The target is the magnetosome protein MamB from Magnetospira sp.: MGSSHHHHHHSSGLVPRGSHMNDVLVDAYNIAKDSQHVHGVHYIRGRNVGEDVHLDINIYVDADLKVFESDLVADAIRRKIEAEVDHVRDVHVGVTPVRIAA

The starting antibody Fv, numbered sequentially along each chain, is: VH: EVQLQQSGPGLVKPSQTLSLTCAISGDSVSSRGSFWNWIRQSPSRGLEWLGRTYYSSSWRNDYAVSVKSRITINPDTSKNQFSLQLNSVTPEDTAVYYCARPRDNDGNIWNPNTLGVWGQGTMVTVSS VL: QAVVTQPASVSGSPGQSITISCTGTSSDIGGDVYISWYQQHPGKAPKLIIYENSKRPSGISYRFSGSKSGNTASLTISGLQAEDEANYYCSSYFDDDSFGGGTKVTVL

Folding the sequences together gives this model.
Amino acid sequence: MGSSHHHHHHSSGLVPRGSHMNDVLVDAYNIAKDSQHVHGVHYIRGRNVGEDVHLDINIYVDADLKVFESDLVADAIRRKIEAEVDHVRDVHVGVTPVRIAA
Amino acid sequence: EVQLQQSGPGLVKPSQTLSLTCAISGDSVSSRGSFWNWIRQSPSRGLEWLGRTYYSSSWRNDYAVSVKSRITINPDTSKNQFSLQLNSVTPEDTAVYYCARPRDNDGNIWNPNTLGVWGQGTMVTVSS
Amino acid sequence: QAVVTQPASVSGSPGQSITISCTGTSSDIGGDVYISWYQQHPGKAPKLIIYENSKRPSGISYRFSGSKSGNTASLTISGLQAEDEANYYCSSYFDDDSFGGGTKVTVL
């Protein structure tokens, strides 16, 4: 779960409102979208494991960013989420390069 | 089931403030994971996202650059609604205004920008 | 910021398949950028019919399908029916620039 996985419609259950899941998703979104070099949040995937959420977040970055720069961006976001978001565990931050117009 | 019901005047004079309200049923305006958006539509500009409000540790706003200097979107937790105020309107602000919320997530995936629930729309004409 | 373009109109006869394109302009949508499609009948609010390039919300006919190849996303309506006559909008959602100009579908 932490390094990679693919997603299918396993169960059709909706995440209940007011759960730890929703708080984790919104707080992680806010951290990621406000971070340097991030041009948007592609998706956020959460899974309940007990009272914790395992989080997989993917961000858009400029395609011209060098690989090591994108790794630094992803790592900075992961560390901030782990430090600031309660009930989160196993945070993975992936990047999707996109070509950005001037 | 989540439903959005809009209200507000359909005629506004130039230079005045456009004010609209979106009442929420089946969800709470303070619900985490829900983003409360305003979009407008005119023949000349098509669909245009204006902004949103949501709660993340505090109330937050995102506003489109084109209207950022004139727009305010506020929640009202006691009435379970959110509002749009657009200052200093001109006839170019004539449009149908919609409120909208993201669709509920698919199990494990959440995307706040895919608008699955829409209000009925309010035609606002800016004219003398 | 991503800006997409759509043809102004597409027409077809009942029972045919039609395809509406959504093409990146000043920005490339060919990566893993998600595209949504909305249907809007006259006087009604837009309705989401495709999200994440190809997924259908509950209640949306299987006749609607979405795909993306390179810098172009496509909405295909198979078995065209009179009720499909509407405007269709694509959207890429990063930054403020979210909606294409719309395509009017006419059923002949």

All structures and outcomes here come from a structural model, so they are plausible predictions that no experiment has checked.

The first candidate combines heavy-chain R101A with light-chain F94W and is predicted to diminish binding. Alanine removes a like-charge encounter between CDR-H3 and target Arg17, while the CDR-L3 tryptophan extends from target Tyr60 to Val98 and Ile100. Both look helpful, but the pose shifts, and heavy-chain Phe35 and Tyr54 lose their packing on target Val26.

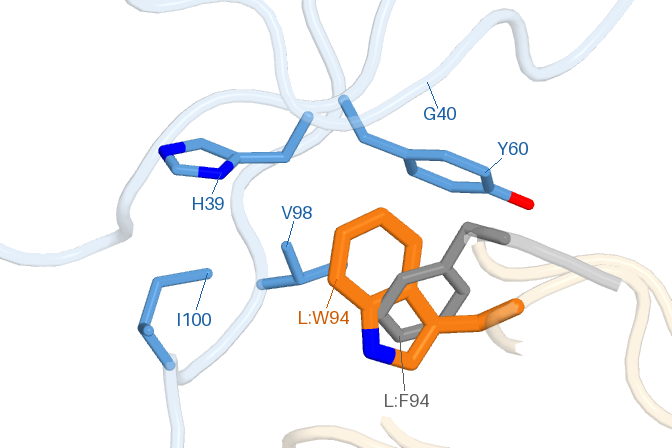
Light-chain F94W near target Tyr60, Val98 and Ile100, with the old side chain gray, the new one orange and target residues blue. Only one of the repeated predictions is pictured each time, with dashes for its possible hydrogen bonds; the discussion ignores those that don't recur across predictions.

With heavy-chain G33F and light-chain S26M and K55Y, predicted affinity decreases. In CDR-H1, phenylalanine packs against Asn22 and Leu25 on the target helix, where glycine only grazed Val26. Light-chain Met26 merely brushes the target, and position 55 makes no lasting contact either way. The contacts do not explain the loss.

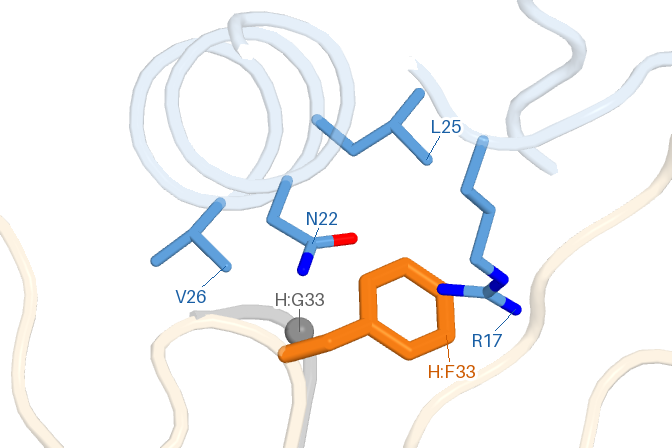
Heavy-chain G33F beside target Asn22, Leu25 and Val26.

Light-chain D95H and D96N, neighbors in CDR-L3, come out ahead in the prediction. Asp95 hardly reached the target's His39 loop, whereas histidine packs on His39 and hydrogen bonds to its backbone. Position 96 stays clear of the target. The pose shifts, adding a hydrogen bond from heavy-chain Asp62 to target Tyr29. A neutral ring that can donate a hydrogen bond plausibly suits this loop better than a carboxylate. The pair becomes the running best.

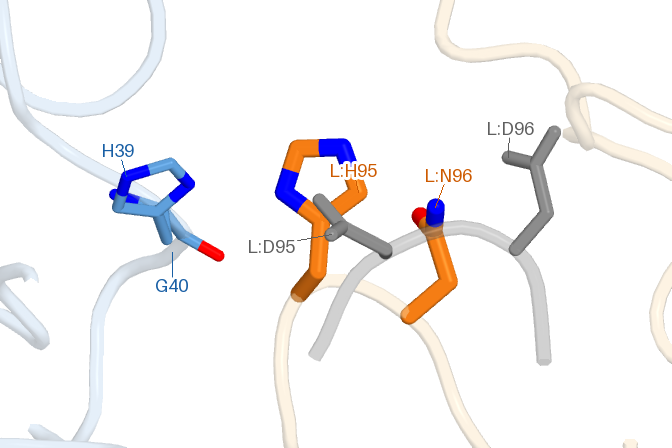
Light-chain D95H and D96N with target His39 and Gly40.

Heavy-chain S56Y with light-chain Y34E is much less likely to bind, by the model. The CDR-H2 tyrosine keeps serine's hydrogen bond to target Asp27 and adds packing. In CDR-L1, glutamate trades ring packing on target His42 and Tyr43 for a salt bridge to Arg45. The pose moves, and heavy-chain Tyr54 loses its hydrogen bond to target Asn30. Either extra bulk against the helix or the missing ring on the strand could be responsible.

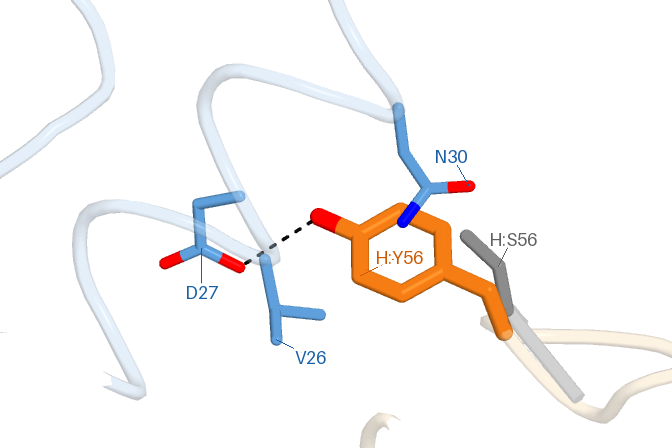
Heavy-chain S56Y with target Val26, Asp27 and Asn30, the old binder laid onto the new pose.

Light-chain Y93L and H95D together are computed to be unfavorable. Leucine gives up tyrosine's packing on target His42, and the restored aspartate loses both the packing and the backbone hydrogen bond at target His39. CDR-L3 thus lets go at two points, whose costs cannot be separated here.

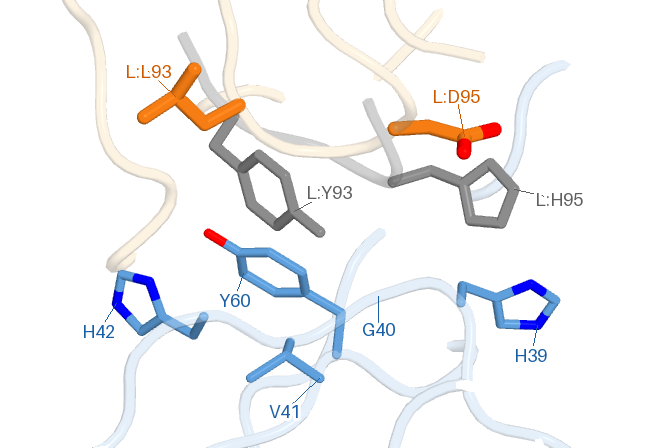
Light-chain Y93L and H95D near target His39, His42 and Tyr60.

Predicted affinity decreases sharply when heavy-chain W110Y accompanies light-chain Y93L. Trp110 in CDR-H3 spans the target's helix and strand, packing on Leu25, Val26, Tyr29 and Ile44. Tyrosine keeps the helix contacts and the backbone hydrogen bond to Ile44, but no longer packs on that residue. The smaller ring probably underfills the site, although light-chain Leu93 also loses touch with the target.

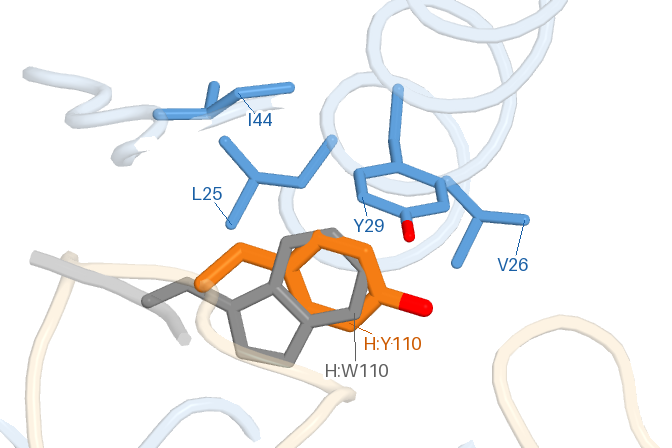
Heavy-chain W110Y among target Leu25, Val26, Tyr29 and Ile44.

The next candidate, light-chain F94P with H95D, comes out far behind in the prediction. Proline packs on target Tyr60 in place of phenylalanine's contacts with Val98 and Ile100, and aspartate again forfeits the hydrogen bond to target His39. The pose shifts too. Proline restricts the backbone and may distort CDR-L3, compounding the loss of histidine.

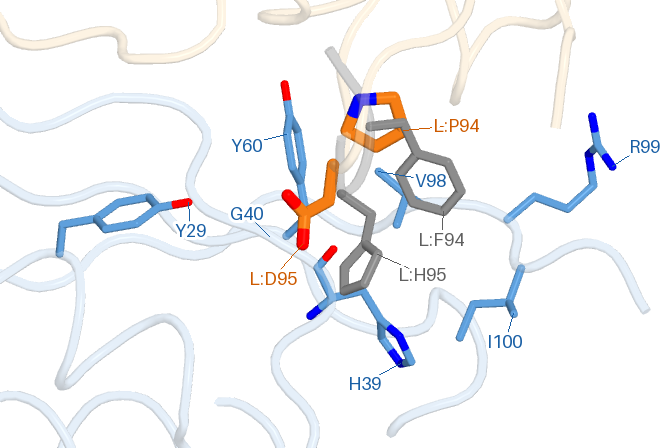
Light-chain F94P and H95D with target His39, Tyr60, Val98 and Ile100.

Heavy-chain R60Q with light-chain D32N is predicted to boost binding. In CDR-H2, glutamine packs on target Asn30 as arginine did, without a positive charge near target Lys33. In CDR-L1, asparagine loses aspartate's backbone hydrogen bond to target His42 and its packing on Thr96. Elsewhere, heavy-chain Ser56 gains a hydrogen bond to target Asn30, and the light-chain Phe94 backbone gains one to target Tyr60. The benefit may lie in these indirect adjustments. Both substitutions join the running best.

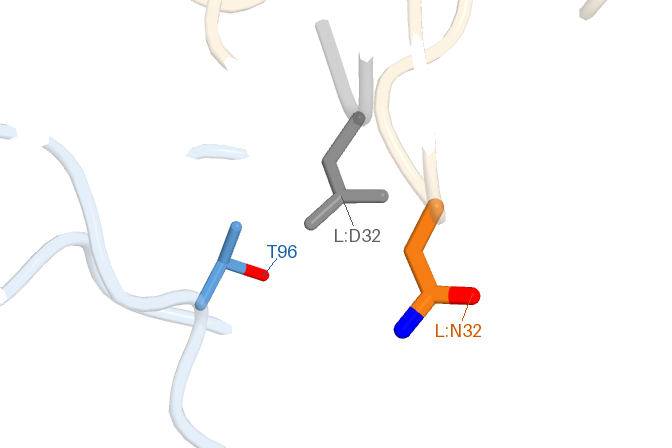
Light-chain D32N beside target Thr96.

Light-chain V33L and F94L leave the antibody less likely to bind, by the model. Leu33 packs on target Tyr60, which valine only skimmed. Leu94 also packs there, but exchanges target Val98 for Ile100 and loses the backbone hydrogen bond to Tyr60. Light-chain Tyr34 and Tyr93 lose backbone hydrogen bonds as well, which may outweigh the added packing.

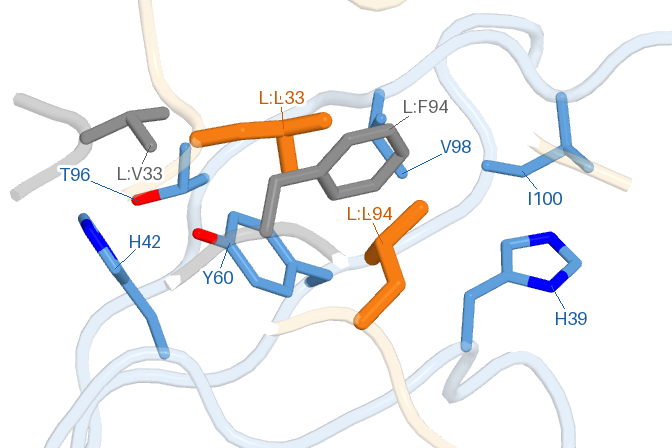
Light-chain F94L and V33L around target Tyr60, Val98 and Ile100.

For light-chain V33L and F94L together with light-chain D97P, predicted affinity increases. Both leucines pack on target Tyr60, Leu94 retains the contact with target Val98, and heavy-chain Trp110 regains packing on target Val26 and Tyr29. Only D97P distinguishes this from the previous candidate, so it accounts for the turnaround, yet neither Asp97 nor Pro97 holds a contact with the target. Proline may set CDR-L3 in a suitable shape, or removing the charge may help. All three substitutions enter the running best.

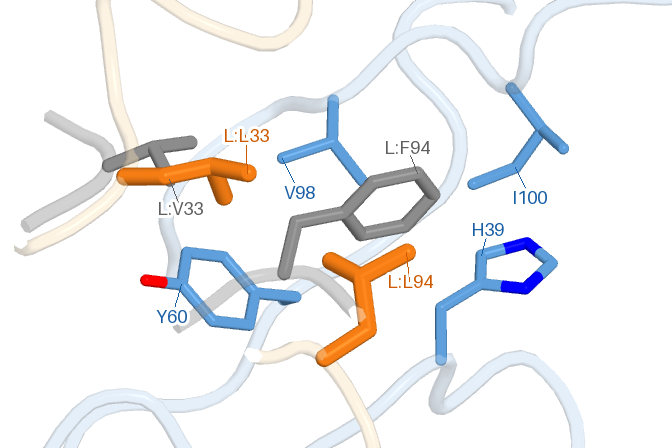
Light-chain F94L and V33L with target Tyr60, Val98 and Ile100, the old binder laid onto the new pose.

Heavy-chain Y54H and S56T, both in CDR-H2, are computed to be unfavorable. Histidine keeps the hydrogen bond to target Asn30 but loses tyrosine's broad packing across Val26, Tyr29, Asn30 and Lys33. Threonine loses serine's hydrogen bond to target Asp27, perhaps because its extra methyl group misplaces the hydroxyl. Both loosen the modelled hold on the helix.

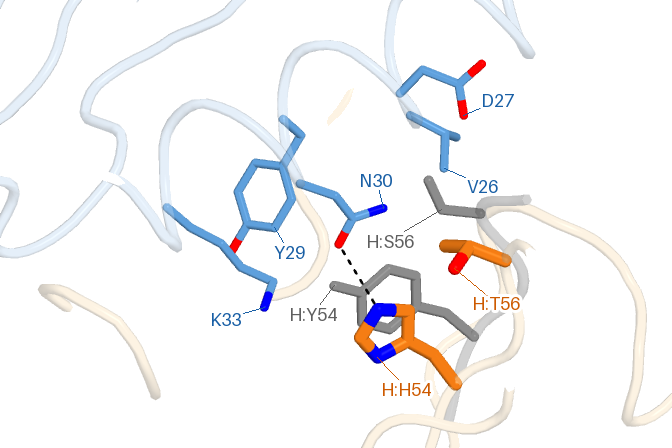
Heavy-chain Y54H and S56T along target Val26, Asp27, Tyr29, Asn30 and Lys33.

Light-chain S26T and Y34F leave predicted binding essentially unchanged, and the running best stands. Position 26 stays at the fringe, near target Arg99. Phenylalanine packs on target His42 and Tyr43 just as tyrosine does, suggesting that the hydroxyl is dispensable.

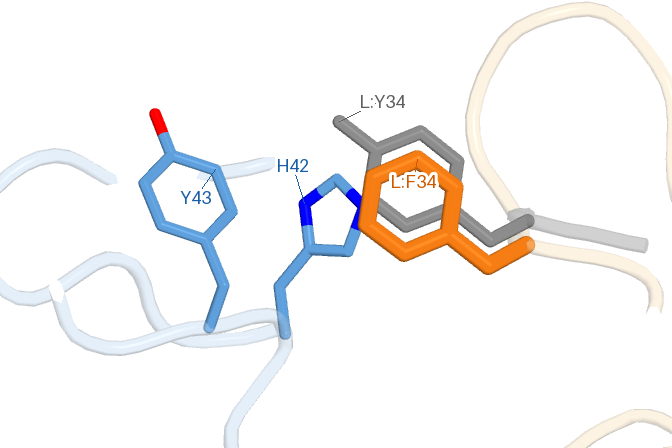
Light-chain Y34F against target His42 and Tyr43.

A candidate with light-chain S26P, Y34I and Y93K comes out behind in the prediction. Proline adds packing on target Ala101, but isoleucine keeps only target His42 and loses Tyr43. Lysine preserves the hydrogen bond to the target His42 backbone without tyrosine's packing, and light-chain His95 loses a backbone hydrogen bond to target His39. This strand appears to prefer broad aromatic faces.

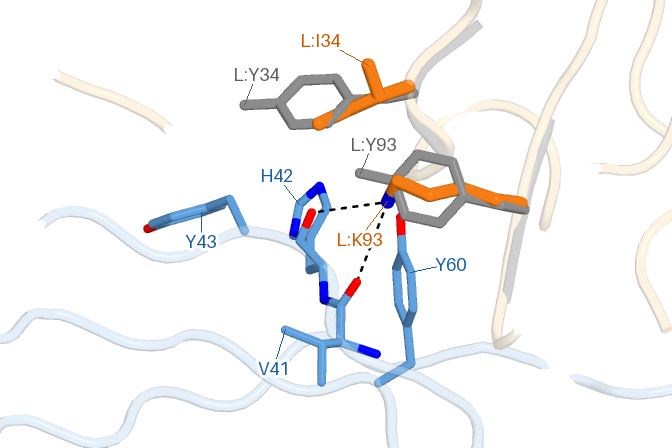
Light-chain Y93K and Y34I near target Val41, His42, Tyr43 and Tyr60.

Heavy-chain R32K and Y54F with light-chain Y93W are computed to be about neutral, so none is kept. In CDR-H1, lysine maintains arginine's salt bridges to target Asp23 and Asp27. Phenylalanine retains all of tyrosine's helix packing without the hydrogen bond to target Asn30. Set beside Y54H, this suggests that packing matters more there than the hydrogen bond. Tryptophan leaves target His42 and hydrogen bonds to the Val41 backbone instead.

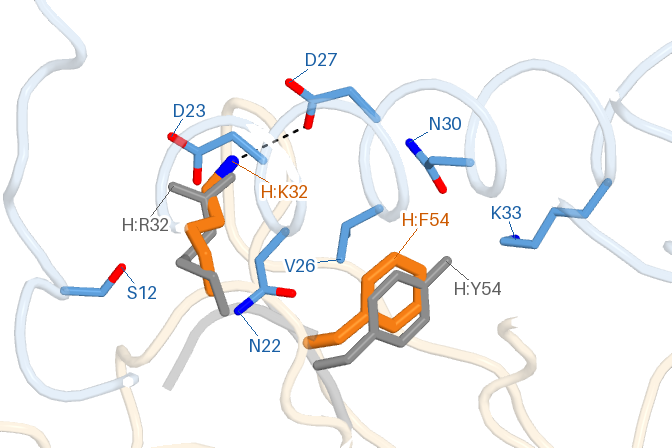
Heavy-chain R32K and Y54F with target Asp23, Val26, Asp27, Asn30 and Lys33.

Predicted affinity holds steady with light-chain D28W and N32D, and the running best stays. Tryptophan abandons the salt bridge and packing with target Arg99. Asp32 still packs on target Thr96, swapping a hydrogen bond to the Pro97 backbone for one from its own backbone to His42. Unless the two changes offset each other, neither the Arg99 bridge nor the asparagine is essential.

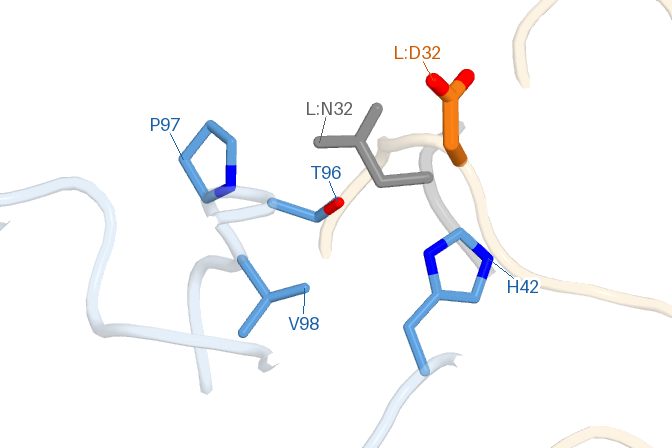
Light-chain N32D with target His42, Thr96 and Pro97.

Heavy-chain S56T and Q60R, combined with light-chain Y93N, are predicted to diminish binding. Threonine again drops the hydrogen bond to target Asp27. Arginine gains a salt bridge to target Asp34 but sits close to the like-charged Lys33. Asparagine loses both of tyrosine's interactions with target His42. Any of the three could contribute.

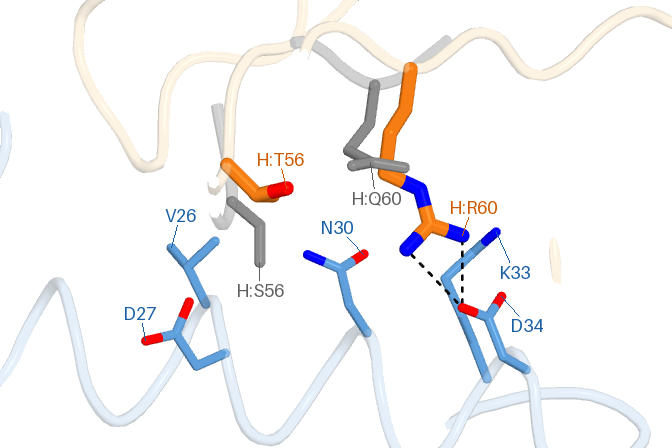
Heavy-chain Q60R and S56T near target Asp27, Asn30, Lys33 and Asp34.

Light-chain S26R with L94P makes the antibody far less likely to bind, by the model. Arginine finds no steady partner. Proline keeps target Tyr60 but loses Val98, and the neighboring light-chain Tyr93 loses its packing and hydrogen bond at target His42. Both candidates with proline at 94 suffer large predicted losses, consistent with a distorted CDR-L3.

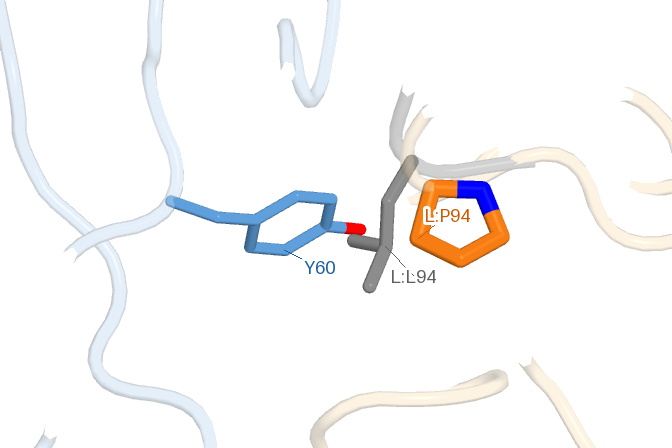
Light-chain L94P beside target Tyr60, the old binder laid onto the new pose.

The best design overall is the tenth candidate, carrying heavy-chain R60Q and light-chain D32N, V33L, F94L, D95H, D96N and D97P. It comes out far ahead of the start in the prediction, with a confidently modelled interface: VH: EVQLQQSGPGLVKPSQTLSLTCAISGDSVSSRGSFWNWIRQSPSRGLEWLGRTYYSSSWQNDYAVSVKSRITINPDTSKNQFSLQLNSVTPEDTAVYYCARPRDNDGNIWNPNTLGVWGQGTMVTVSS VL: QAVVTQPASVSGSPGQSITISCTGTSSDIGGNLYISWYQQHPGKAPKLIIYENSKRPSGISYRFSGSKSGNTASLTISGLQAEDEANYYCSSYLHNPSFGGGTKVTVL

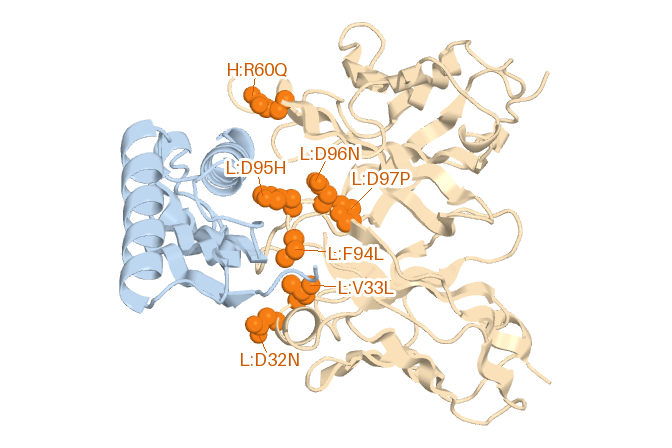
The final complex, with the target pale blue, the binder pale orange and side chains that differ from the start as orange spheres.

On MamB's helix, the predictions favor a heavy chain with tryptophan at 110 reaching across to target Ile44, and tyrosine or phenylalanine at 54 covering target Val26 through Lys33. Around these rings they favor a positive charge at 32 for target Asp23 and Asp27, a small serine at 56 and a neutral glutamine at 60.

For the light chain, they favor aromatics at 34 and 93 along the target's His42 strand, and histidine at 95 to hydrogen bond with the backbone of the target's His39 loop. Leucines at 33 and 94 suit target Tyr60, provided proline accompanies them at 97.

The predictions argue against proline at light-chain 94, aspartate at light-chain 95, enlarging heavy-chain Ser56, and replacing the main aromatic residues with smaller or charged side chains, though these changes were all tested alongside others. A new salt bridge or extra packing at the edge does not appear to repay lost contact with the target's helix and strand.